Q: The starting design is a nanobody against a glutathione S-transferase from leotiomyceta.

The target sequence is: MSQPVYHYLALGRLGRGEVLNLFLKDAGIATKDVLYPYDESWPATSEKLTQQGLTRTGLLPALEYNGEIYTQHIPTLRFLARELGAYDGETSHEKYIVDAVADTYIDWRSQWVASLKGATDEYKNSVVPKYYRILGQYYSERPGPYLLGEKITYVDFAVYQSIDNERRTGTLPETLPESLVKLQDAIEARPNIKEYIAEHK

The nanobody sequence is: QVQLQESGGGLVQPGGSLRLSCAASGFTFNIHVDSWVRQAPGEGREWVSSIVRVDGSTYYADSVKGRFTIARDNVKNTLYLLMDSLKSDDTAVYYCARVIVEFPGEFSWGQGTQVTVSS

Backbone model:
Amino acid sequence: MSQPVYHYLALGRLGRGEVLNLFLKDAGIATKDVLYPYDESWPATSEKLTQQGLTRTGLLPALEYNGEIYTQHIPTLRFLARELGAYDGETSHEKYIVDAVADTYIDWRSQWVASLKGATDEYKNSVVPKYYRILGQYYSERPGPYLLGEKITYVDFAVYQSIDNERRTGTLPETLPESLVKLQDAIEARPNIKEYIAEHK
Amino acid sequence: QVQLQESGGGLVQPGGSLRLSCAASGFTFNIHVDSWVRQAPGEGREWVSSIVRVDGSTYYADSVKGRFTIARDNVKNTLYLLMDSLKSDDTAVYYCARVIVEFPGEFSWGQGTQVTVSS
């Protein structure tokens, strides 16, 4: 079995690829990391990688895994969860809950990205309360700390990553819902992740 | 709009050291990536090093790893490139650049500073 290859932009702790990176580290999947400069050359690099077949969309992350190439972080996470037999719900209803939160996360993240050009106050005052209420409710429906209870799912990394990135851009609500504080603390305490997070604050 | 101004270039002997500075005025979001890019005579621009503002992660081209250090002083809003063990093929105009994460087509450039390493 060849070592998986993780392709992403050199963005530190930012972005959608970090969701996949945290998952891979938590699952104990060692990767070769290929990081691309994030500068004026990126559009040309994206075109080159598309022509080479690494990415259909021109976007990263991309994962080479067991002779195949996977793009788009949520479908890739869902695929890996199936391969591992872990990190997802077990029943049809539990899988629905994970899918619903994944779609909510995608909508939320799109609005956060749109805010980065100068609409941050409007985003913080009108969009943030909505999504933190919705996600706070999802995470309060079970004892926690994860969406489905004590077992982590792939979507827990996505929600965590968005909270982390909003902290960095100053768009967190003044008070995080308690259920999301529990999630954040639990993710940051995971044995295979905590050293990485401490080294990359 | 951000304005970037490089300084600290000059003539140096092989094996020598220089520290480049890039003063930023104006303010952008704290999610930017700052980079040093160089252009030798008759060559295209070559990425040298980057630092991610929010977490301090640093990245280097293979040609400069172990010799160059990128750093940022957030109080002074100044980007630095510490260059050690300089070689003649480090001779170039050095530019600083800034890009906002998620908007790679929107970046700012400085005017450049000349570094000449005599052979």
């Amino acid at each position: 079995m060849s070592q998986p290859v993780y392709h992403y932009l050199a963005l530190g702790r930012l972005g959608r690829g970090e969701v996949l990176n945290l998952f891979l580290k938590d699952a104990g999947i060692a990767t070769k990391d290929v990081l691309y400069p994030y500068d004026e050359s990126w559009p040309a690099t994206s075109e080159k990688l598309t022509q080479q077949g690494l990415t259909r969309t021109g976007l990263l992350p991309a994962l080479e895994y067991n002779g195949e190439i996977y793009t788009q972080h949520i479908p890739t996470l869902r695929f890996l969860a199936r391969e591992l037999g872990a990190y997802d719900g077990e029943t049809s209803h539990e899988k629905y809950i994970v899918d619903a939160v994944a779609d909510t996360y995608i909508d939320w993240r799109s609005q956060w990205v749109a805010s980065l050009k100068g609409a941050t106050d409007e985003y913080k005052n009108s969009v943030v309360p909505k999504y933190y209420r919705i996600l706070g409710q999802y995470y309060s429906e079970r004892p926690g700390p994860y969406l489905l209870g004590e077992k982590i799912t792939y979507v827990d990394f996505a929600v965590y990553q968005s909270i982390d990135n909003e902290r960095r851009t100053g768009t967190l609500p003044e008070t995080l819902p308690e259920s999301l504080v529990k999630l954040q603390d639990a993710i940051e305490a995971r044995p295979n992740i905590k050293e990485y997070i401490a080294e990359h604050k | 709009q951000v304005q970037l101004q490089e300084s600290g270039g000059g003539l140096v002997q092989p094996g020598g050291s220089l520290r480049l500075s890039c003063a930023a005025s104006g303010f952008t979001f704290n999610i930017h990536v700052d980079s040093w890019v160089r252009q030798a005579p008759g060559e295209g621009r070559e990425w040298v090093s980057s630092i991610v503002r929010v977490d301090g992660s640093t990245y280097y081209a293979d040609s400069v790893k172990g010799r160059f250090t990128i750093a940022r002083d957030n109080v002074k809003n100044t980007l630095y490139l510490l260059m050690d063990s300089l070689k003649s093929d480090d001779t170039a105009v050095y530019y600083c650049a800034r890009v906002i994460v998620e908007f790679p087509g929107e970046f700012s450039w400085g005017q450049g500073t000349q570094v000449t390493v005599s052979s």

How does the binder sit?

A: Its CDR3 loop lies against target Tyr38 and the helix bearing Val113, Leu116 and Lys117. CDR2 covers the target loop from Ala10 to Leu14, while CDR1 reaches target Leu116, Arg168 and Thr169. In the binder's framework, Arg45 and Trp109 meet target Glu40, and Trp47 rests on target Pro37. Residues are numbered sequentially along each chain, without an antibody scheme. All structures and outcomes here are computed, not measured.

Q: What happens with tyrosine in place of the binder's Val33?

A: This CDR1 valine only grazes target Leu11 and Tyr38. The variant is predicted to bind far worse than the starting design, which remains the baseline. No reliable pose emerges, perhaps because there is too little room for an aromatic ring.

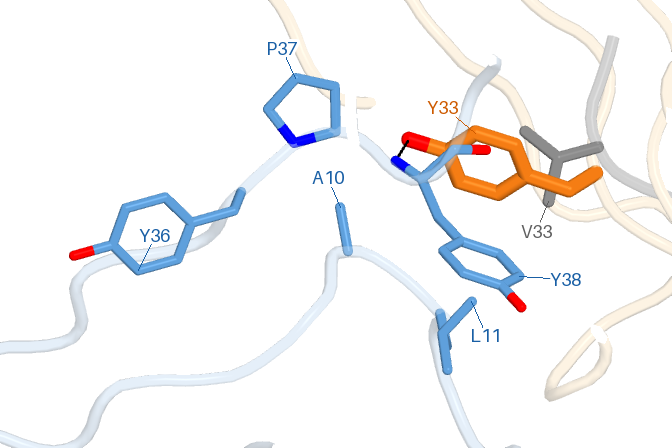
Tyrosine (orange) in place of Val33 (gray), with target residues including Leu11 and Tyr38 in blue. These views use one predicted model apiece and draw its polar contacts as dashes; the text goes by what most predictions agree on, which may be fewer bonds.

Q: What about serine in place of Val54, with leucine in place of Ile100?

A: Val54 in CDR2 rests against target Leu14 and Arg168, and Ile100 in CDR3 brushes target Tyr38. The predicted effect is positive, and both mutations enter the baseline. Ser54 keeps the valine's partners and adds a hydrogen bond from its backbone to target Arg168, although binder Asn30 loses its bond to that residue. Leu100 lightly touches target Tyr38, Leu116 and Lys117. The new bond may help, but neither mutation can be credited alone.

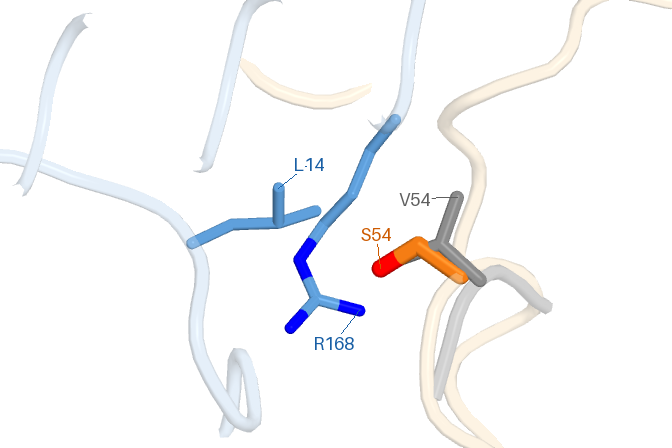
Serine in place of Val54, beside target Leu14 and Arg168.

Q: And leucine in place of both Val33 and Val52?

A: In the baseline, Val33 sits against target Tyr38, and Val52 against target Leu11. The calculation strongly disfavors the pair. The binder shifts, bringing Leu33 to target Leu11 and Leu52 to target Leu14 and Arg168, and binder Ser54 loses its hydrogen bond. The longer side chains probably disturb a close fit.

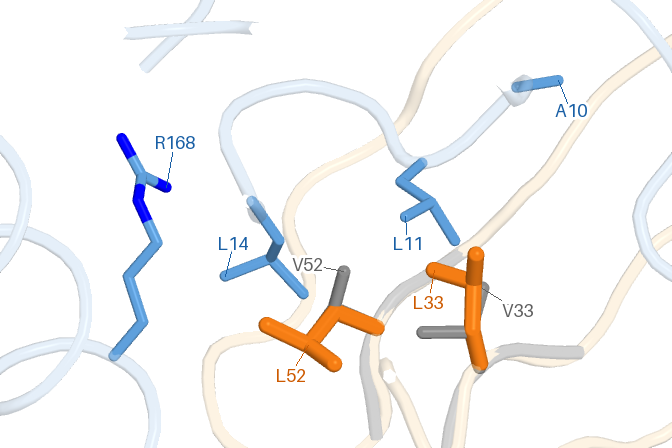
Leucine in place of Val33 and Val52, near target Leu11, Leu14 and Arg168, with the old binder overlaid on the new pose.

Q: How does glutamine in place of Val33 fare?

A: The valine's partner is again target Tyr38. The modelled interaction gets much weaker. Gln33 only skims target Ala10, Leu11 and Tyr38, suggesting that a longer, polar side chain cannot reproduce valine's compact hydrophobic contact.

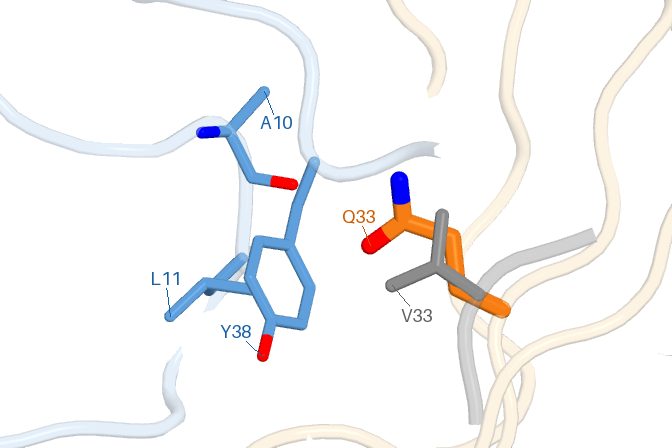
Glutamine in place of Val33, near target Ala10, Leu11 and Tyr38.

Q: What does phenylalanine in place of Tyr59 do?

A: Tyr59 in CDR2 lies against target Ala10 and Leu35 and hydrogen-bonds to the backbone of target Gly12. This variant is predicted to bind worse. Phenylalanine preserves the packing but lacks the hydroxyl, so the lost hydrogen bond is the likely cost.

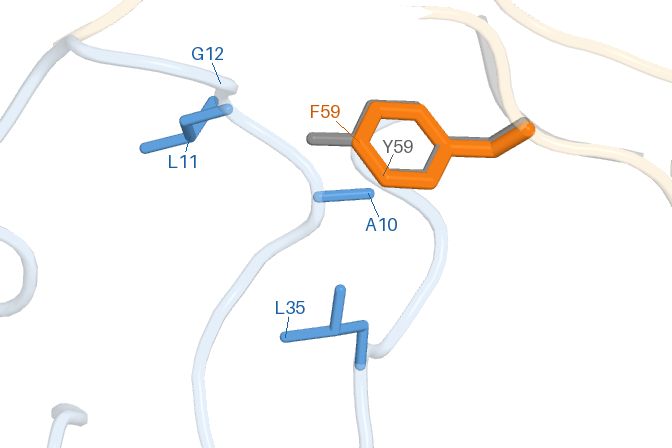
Phenylalanine in place of Tyr59, with target Ala10, Gly12 and Leu35.

Q: Suppose there is tyrosine in place of Ser54 and aspartate in place of Phe103?

A: Ser54 contacts target Leu14 and Arg168. Phe103 in CDR3 leans on target Leu116 and Lys117, and its backbone bonds to target Tyr38. The predicted effect is strongly negative, and the binder cannot be placed with confidence. Added bulk at position 54, a charge replacing a hydrophobic ring at 103, or both could be responsible.

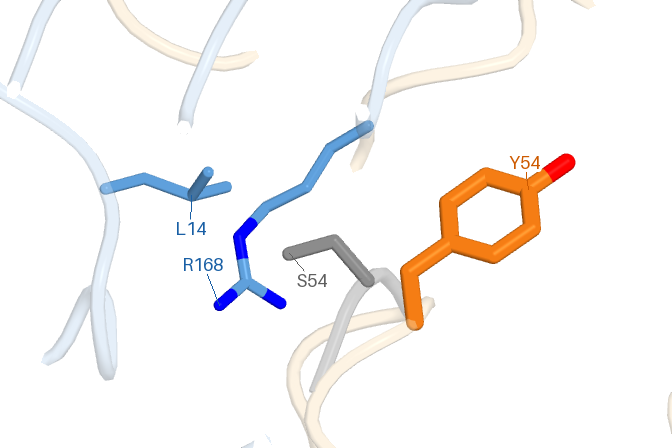
Tyrosine in place of Ser54, near target Leu14 and Arg168.

Q: What about histidine in place of Phe103?

A: The mutation replaces that same ring against target Leu116 and Lys117. The modelled interaction gets stronger, and His103 joins the baseline. It retains the backbone bond to target Tyr38 and the contact with Lys117, trades Leu116 for Val113, and hydrogen-bonds to the Val113 backbone. Binder Leu100 now settles against target Leu116. Histidine probably suits this spot because it combines a flat ring with a nitrogen able to bond to the helix.

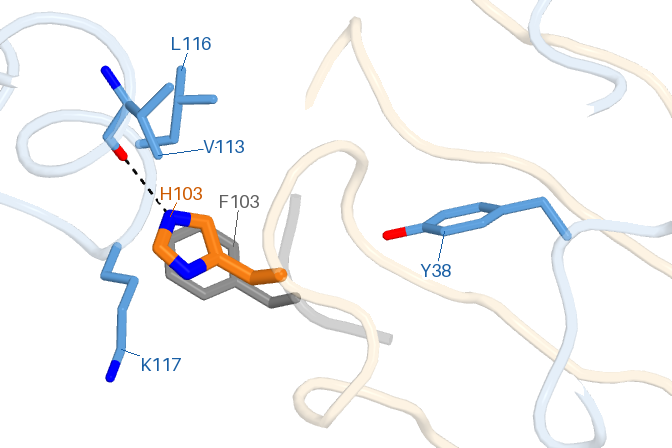
Histidine in place of Phe103, among target Tyr38, Val113, Leu116 and Lys117.

Q: What follows from threonine in place of Asp55, tyrosine in place of Leu100 and glutamine in place of Glu102?

A: Asp55 bonds to the backbone of target Arg13, and Leu100 contacts target Tyr38 and Leu116. Glu102 forms salt bridges with target Arg16 and Arg109, besides meeting Tyr38, Val113 and Leu116. The variant is heavily disfavored by the calculation and has no dependable pose. Removing the charge that faces the arginines is a plausible cause, though the other mutations may contribute.

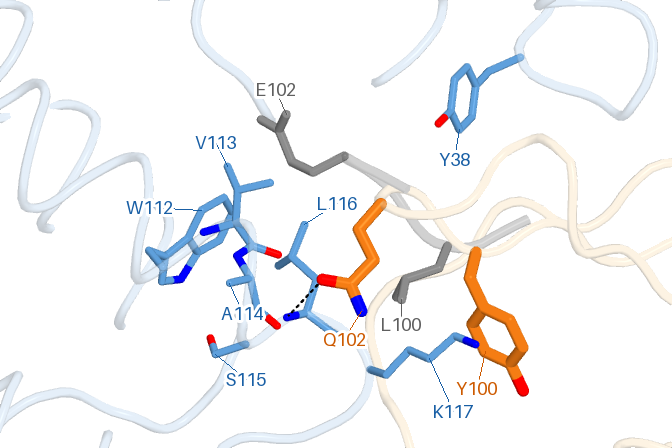
Glutamine in place of Glu102 and tyrosine in place of Leu100, with target Tyr38 and Trp112 through Lys117.

Q: And methionine in place of Tyr59?

A: The tyrosine touches target Ala10 and Leu35 and bonds to Gly12. Predicted binding is far worse. Met59 keeps that packing and extends to target Tyr36 and Pro37, but makes no bond to Gly12. Since phenylalanine costs less, the rigid ring probably matters as well as the hydroxyl.

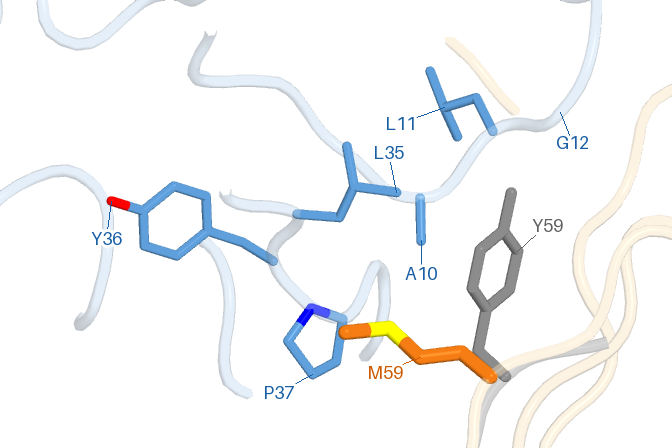
Methionine in place of Tyr59, near target Ala10, Gly12, Leu35, Tyr36 and Pro37.

Q: How about isoleucine in place of Val99?

A: Val99 in CDR3 rests on target Tyr38 and Asp39. The modelled interaction is essentially unchanged, and the baseline keeps valine. Isoleucine meets the same residues, so an extra methyl group seems to be tolerated without adding much.

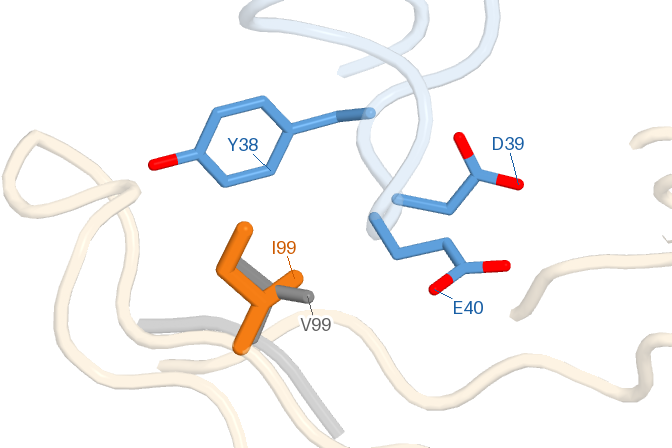
Isoleucine in place of Val99, beside target Tyr38, Asp39 and Glu40.

Q: What of arginine in place of Ser57, valine in place of Tyr59 and alanine in place of Pro104?

A: Ser57 hardly reaches target Gly12 and His200, Tyr59 engages target Ala10, Gly12 and Leu35, and Pro104 nestles against target Tyr38 and Trp42. The predicted effect is sharply negative, with no trustworthy pose. Losing the tyrosine is a likely factor, given the other variants there, but its share cannot be separated.

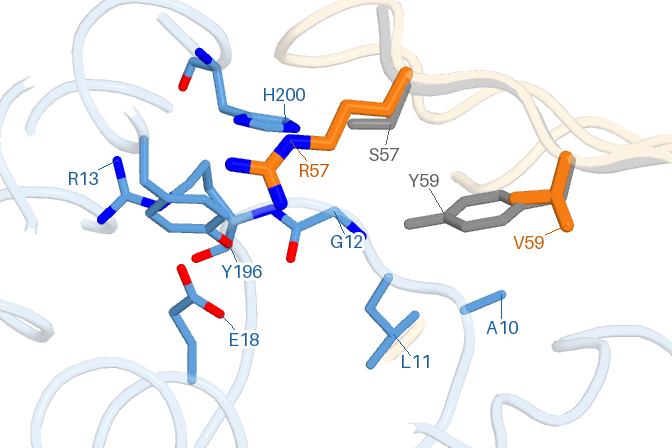
Valine in place of Tyr59 and arginine in place of Ser57, overlaid on the earlier pose near target Ala10, Gly12 and His200.

Q: What happens with alanine in place of Ile31, aspartate in place of Glu106 and isoleucine in place of Phe107?

A: Ile31 in CDR1 contacts target Leu14, Leu116 and Thr169. In CDR3, Glu106 forms a salt bridge with target Lys117, and Phe107 lies on target Glu40. The calculation favors this variant, and all three mutations pass into the baseline. Ala31 only grazes target Leu116 and Thr169, Asp106 has no lasting contact, and Ile107 stays on target Glu40. Binder Trp47 gains target Asp39, while binder Ser54 loses its hydrogen bond. These changes, mostly losses, do not explain the improvement.

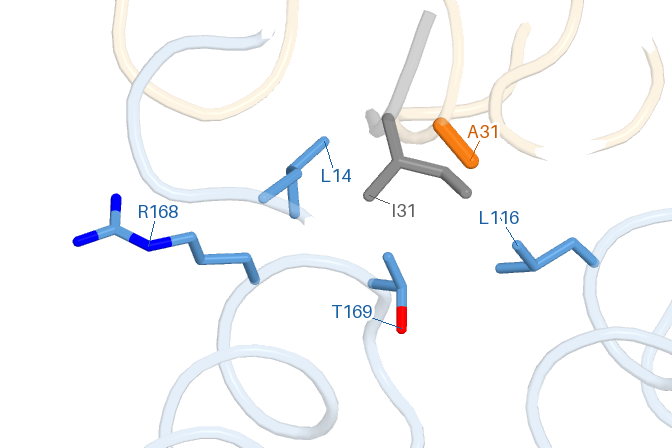
Alanine in place of Ile31, with target Leu14, Leu116, Arg168 and Thr169.

Q: And tyrosine in place of Ser54, with leucine in place of Pro104?

A: Ser54 now rests on target Arg168, and Pro104 on target Tyr38 and Trp42. The modelled interaction gets far weaker. Both new residues keep those partners, so the contacts offer no clear explanation. Proline may be holding CDR3 in shape, or tyrosine may be too bulky.

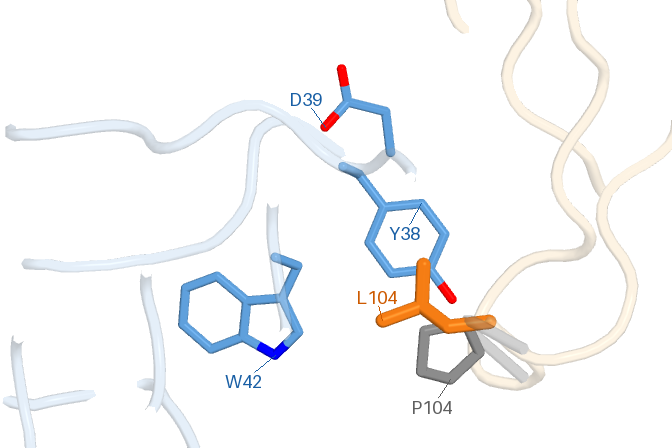
Leucine in place of Pro104, beside target Tyr38, Asp39 and Trp42.

Q: How do alanine in place of Val52 and methionine in place of His103 fare?

A: Val52 touches target Leu11, while His103 engages target Tyr38, Val113 and Lys117. The variant is predicted to bind much worse. Ala52 still reaches target Leu11, but Met103 loses both the packing and the hydrogen bond with target Val113, and binder Val33 comes away from target Tyr38. Either the missing histidine or the reduced hydrophobic surface at position 52 could account for it.

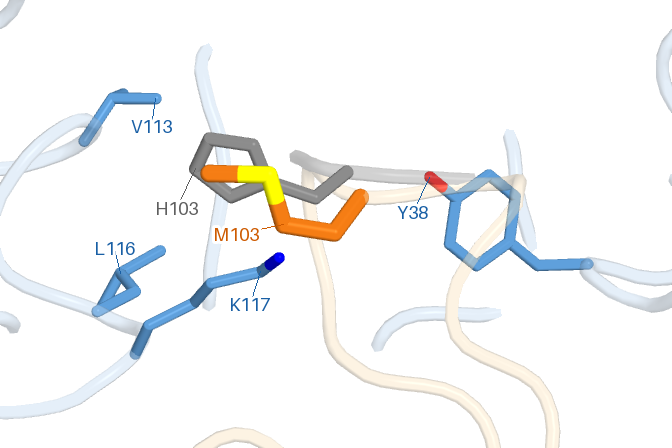
Methionine in place of His103, among target Tyr38, Val113, Leu116 and Lys117.

Q: What about tryptophan in place of Val99?

A: The valine lies against target Tyr38 and Asp39. This mutation is strongly disfavored by the calculation. Trp99 keeps those contacts and spreads onto target Glu40, which binder Ile107 no longer touches. As isoleucine is tolerated, the much larger indole probably crowds its neighbors.

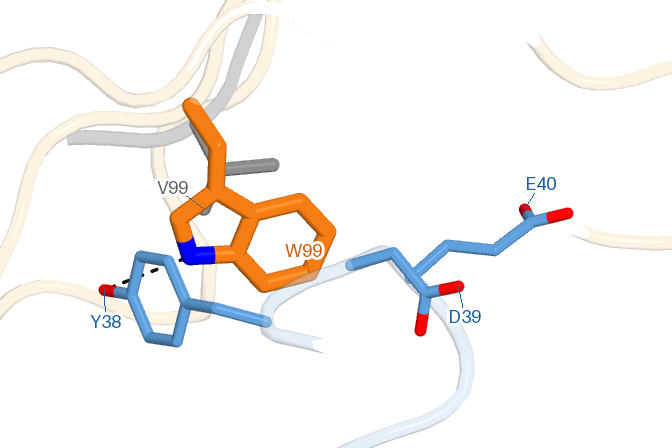
Tryptophan in place of Val99, near target Tyr38, Asp39 and Glu40.

Q: And glycine in place of Val52?

A: Val52 supplies a hydrophobic contact with target Leu11. The predicted effect is very negative, and no convincing pose is found. Glycine likely leaves a gap and loosens CDR2. The leucine and alanine variants also fit a preference for valine's size, although each carries a second mutation.

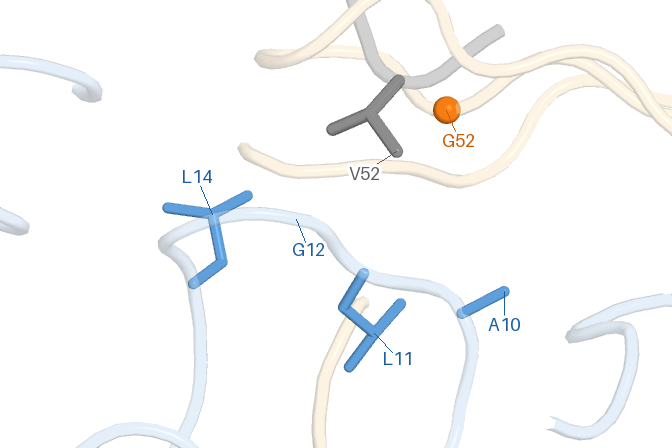
Glycine in place of Val52, with target Ala10, Leu11, Gly12 and Leu14.

Q: Which design comes out best overall?

A: It is the baseline carrying Ala31, Ser54, Leu100, His103, Asp106 and Ile107. It is predicted to bind far better than the starting design, and its interface is modelled with confidence.

Its sequence is: QVQLQESGGGLVQPGGSLRLSCAASGFTFNAHVDSWVRQAPGEGREWVSSIVRSDGSTYYADSVKGRFTIARDNVKNTLYLLMDSLKSDDTAVYYCARVLVEHPGDISWGQGTQVTVSS

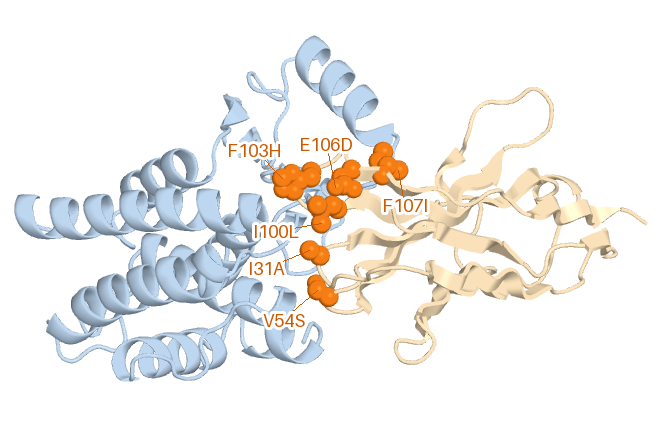
The whole final complex, with the target pale blue, the binder pale orange and side chains that differ from the start as orange spheres.

Q: What does this target want from a binder?

A: The predictions favor a CDR3 whose backbone hydrogen-bonds to target Tyr38 from positions 100, 102 and 103. Histidine is preferred at 103, where it bonds to the backbone of target Val113. The best design also keeps acidic Glu102 facing target Arg16 and Arg109, and Pro104 against target Tyr38 and Trp42, though no variant isolates either.

Around target Leu11 and Tyr38, the predictions favor compact hydrophobic side chains: valine at binder positions 33 and 52, and valine or isoleucine at 99. At 59 they favor tyrosine, with its ring on target Ala10 and its hydroxyl bonded to Gly12. Binder Asp55 and Arg45 maintain polar links to target Arg13 and Glu40, respectively. Ser54 and Leu100 are supported only as a pair, and Ala31, Asp106 and Ile107 only as a group.

The calculation argues against larger residues at 33, glycine at 52, tryptophan at 99 and replacing Tyr59, and less certainly against tyrosine at 54. A close fit and well-placed hydrogen bonds appear to matter more than touching additional target residues.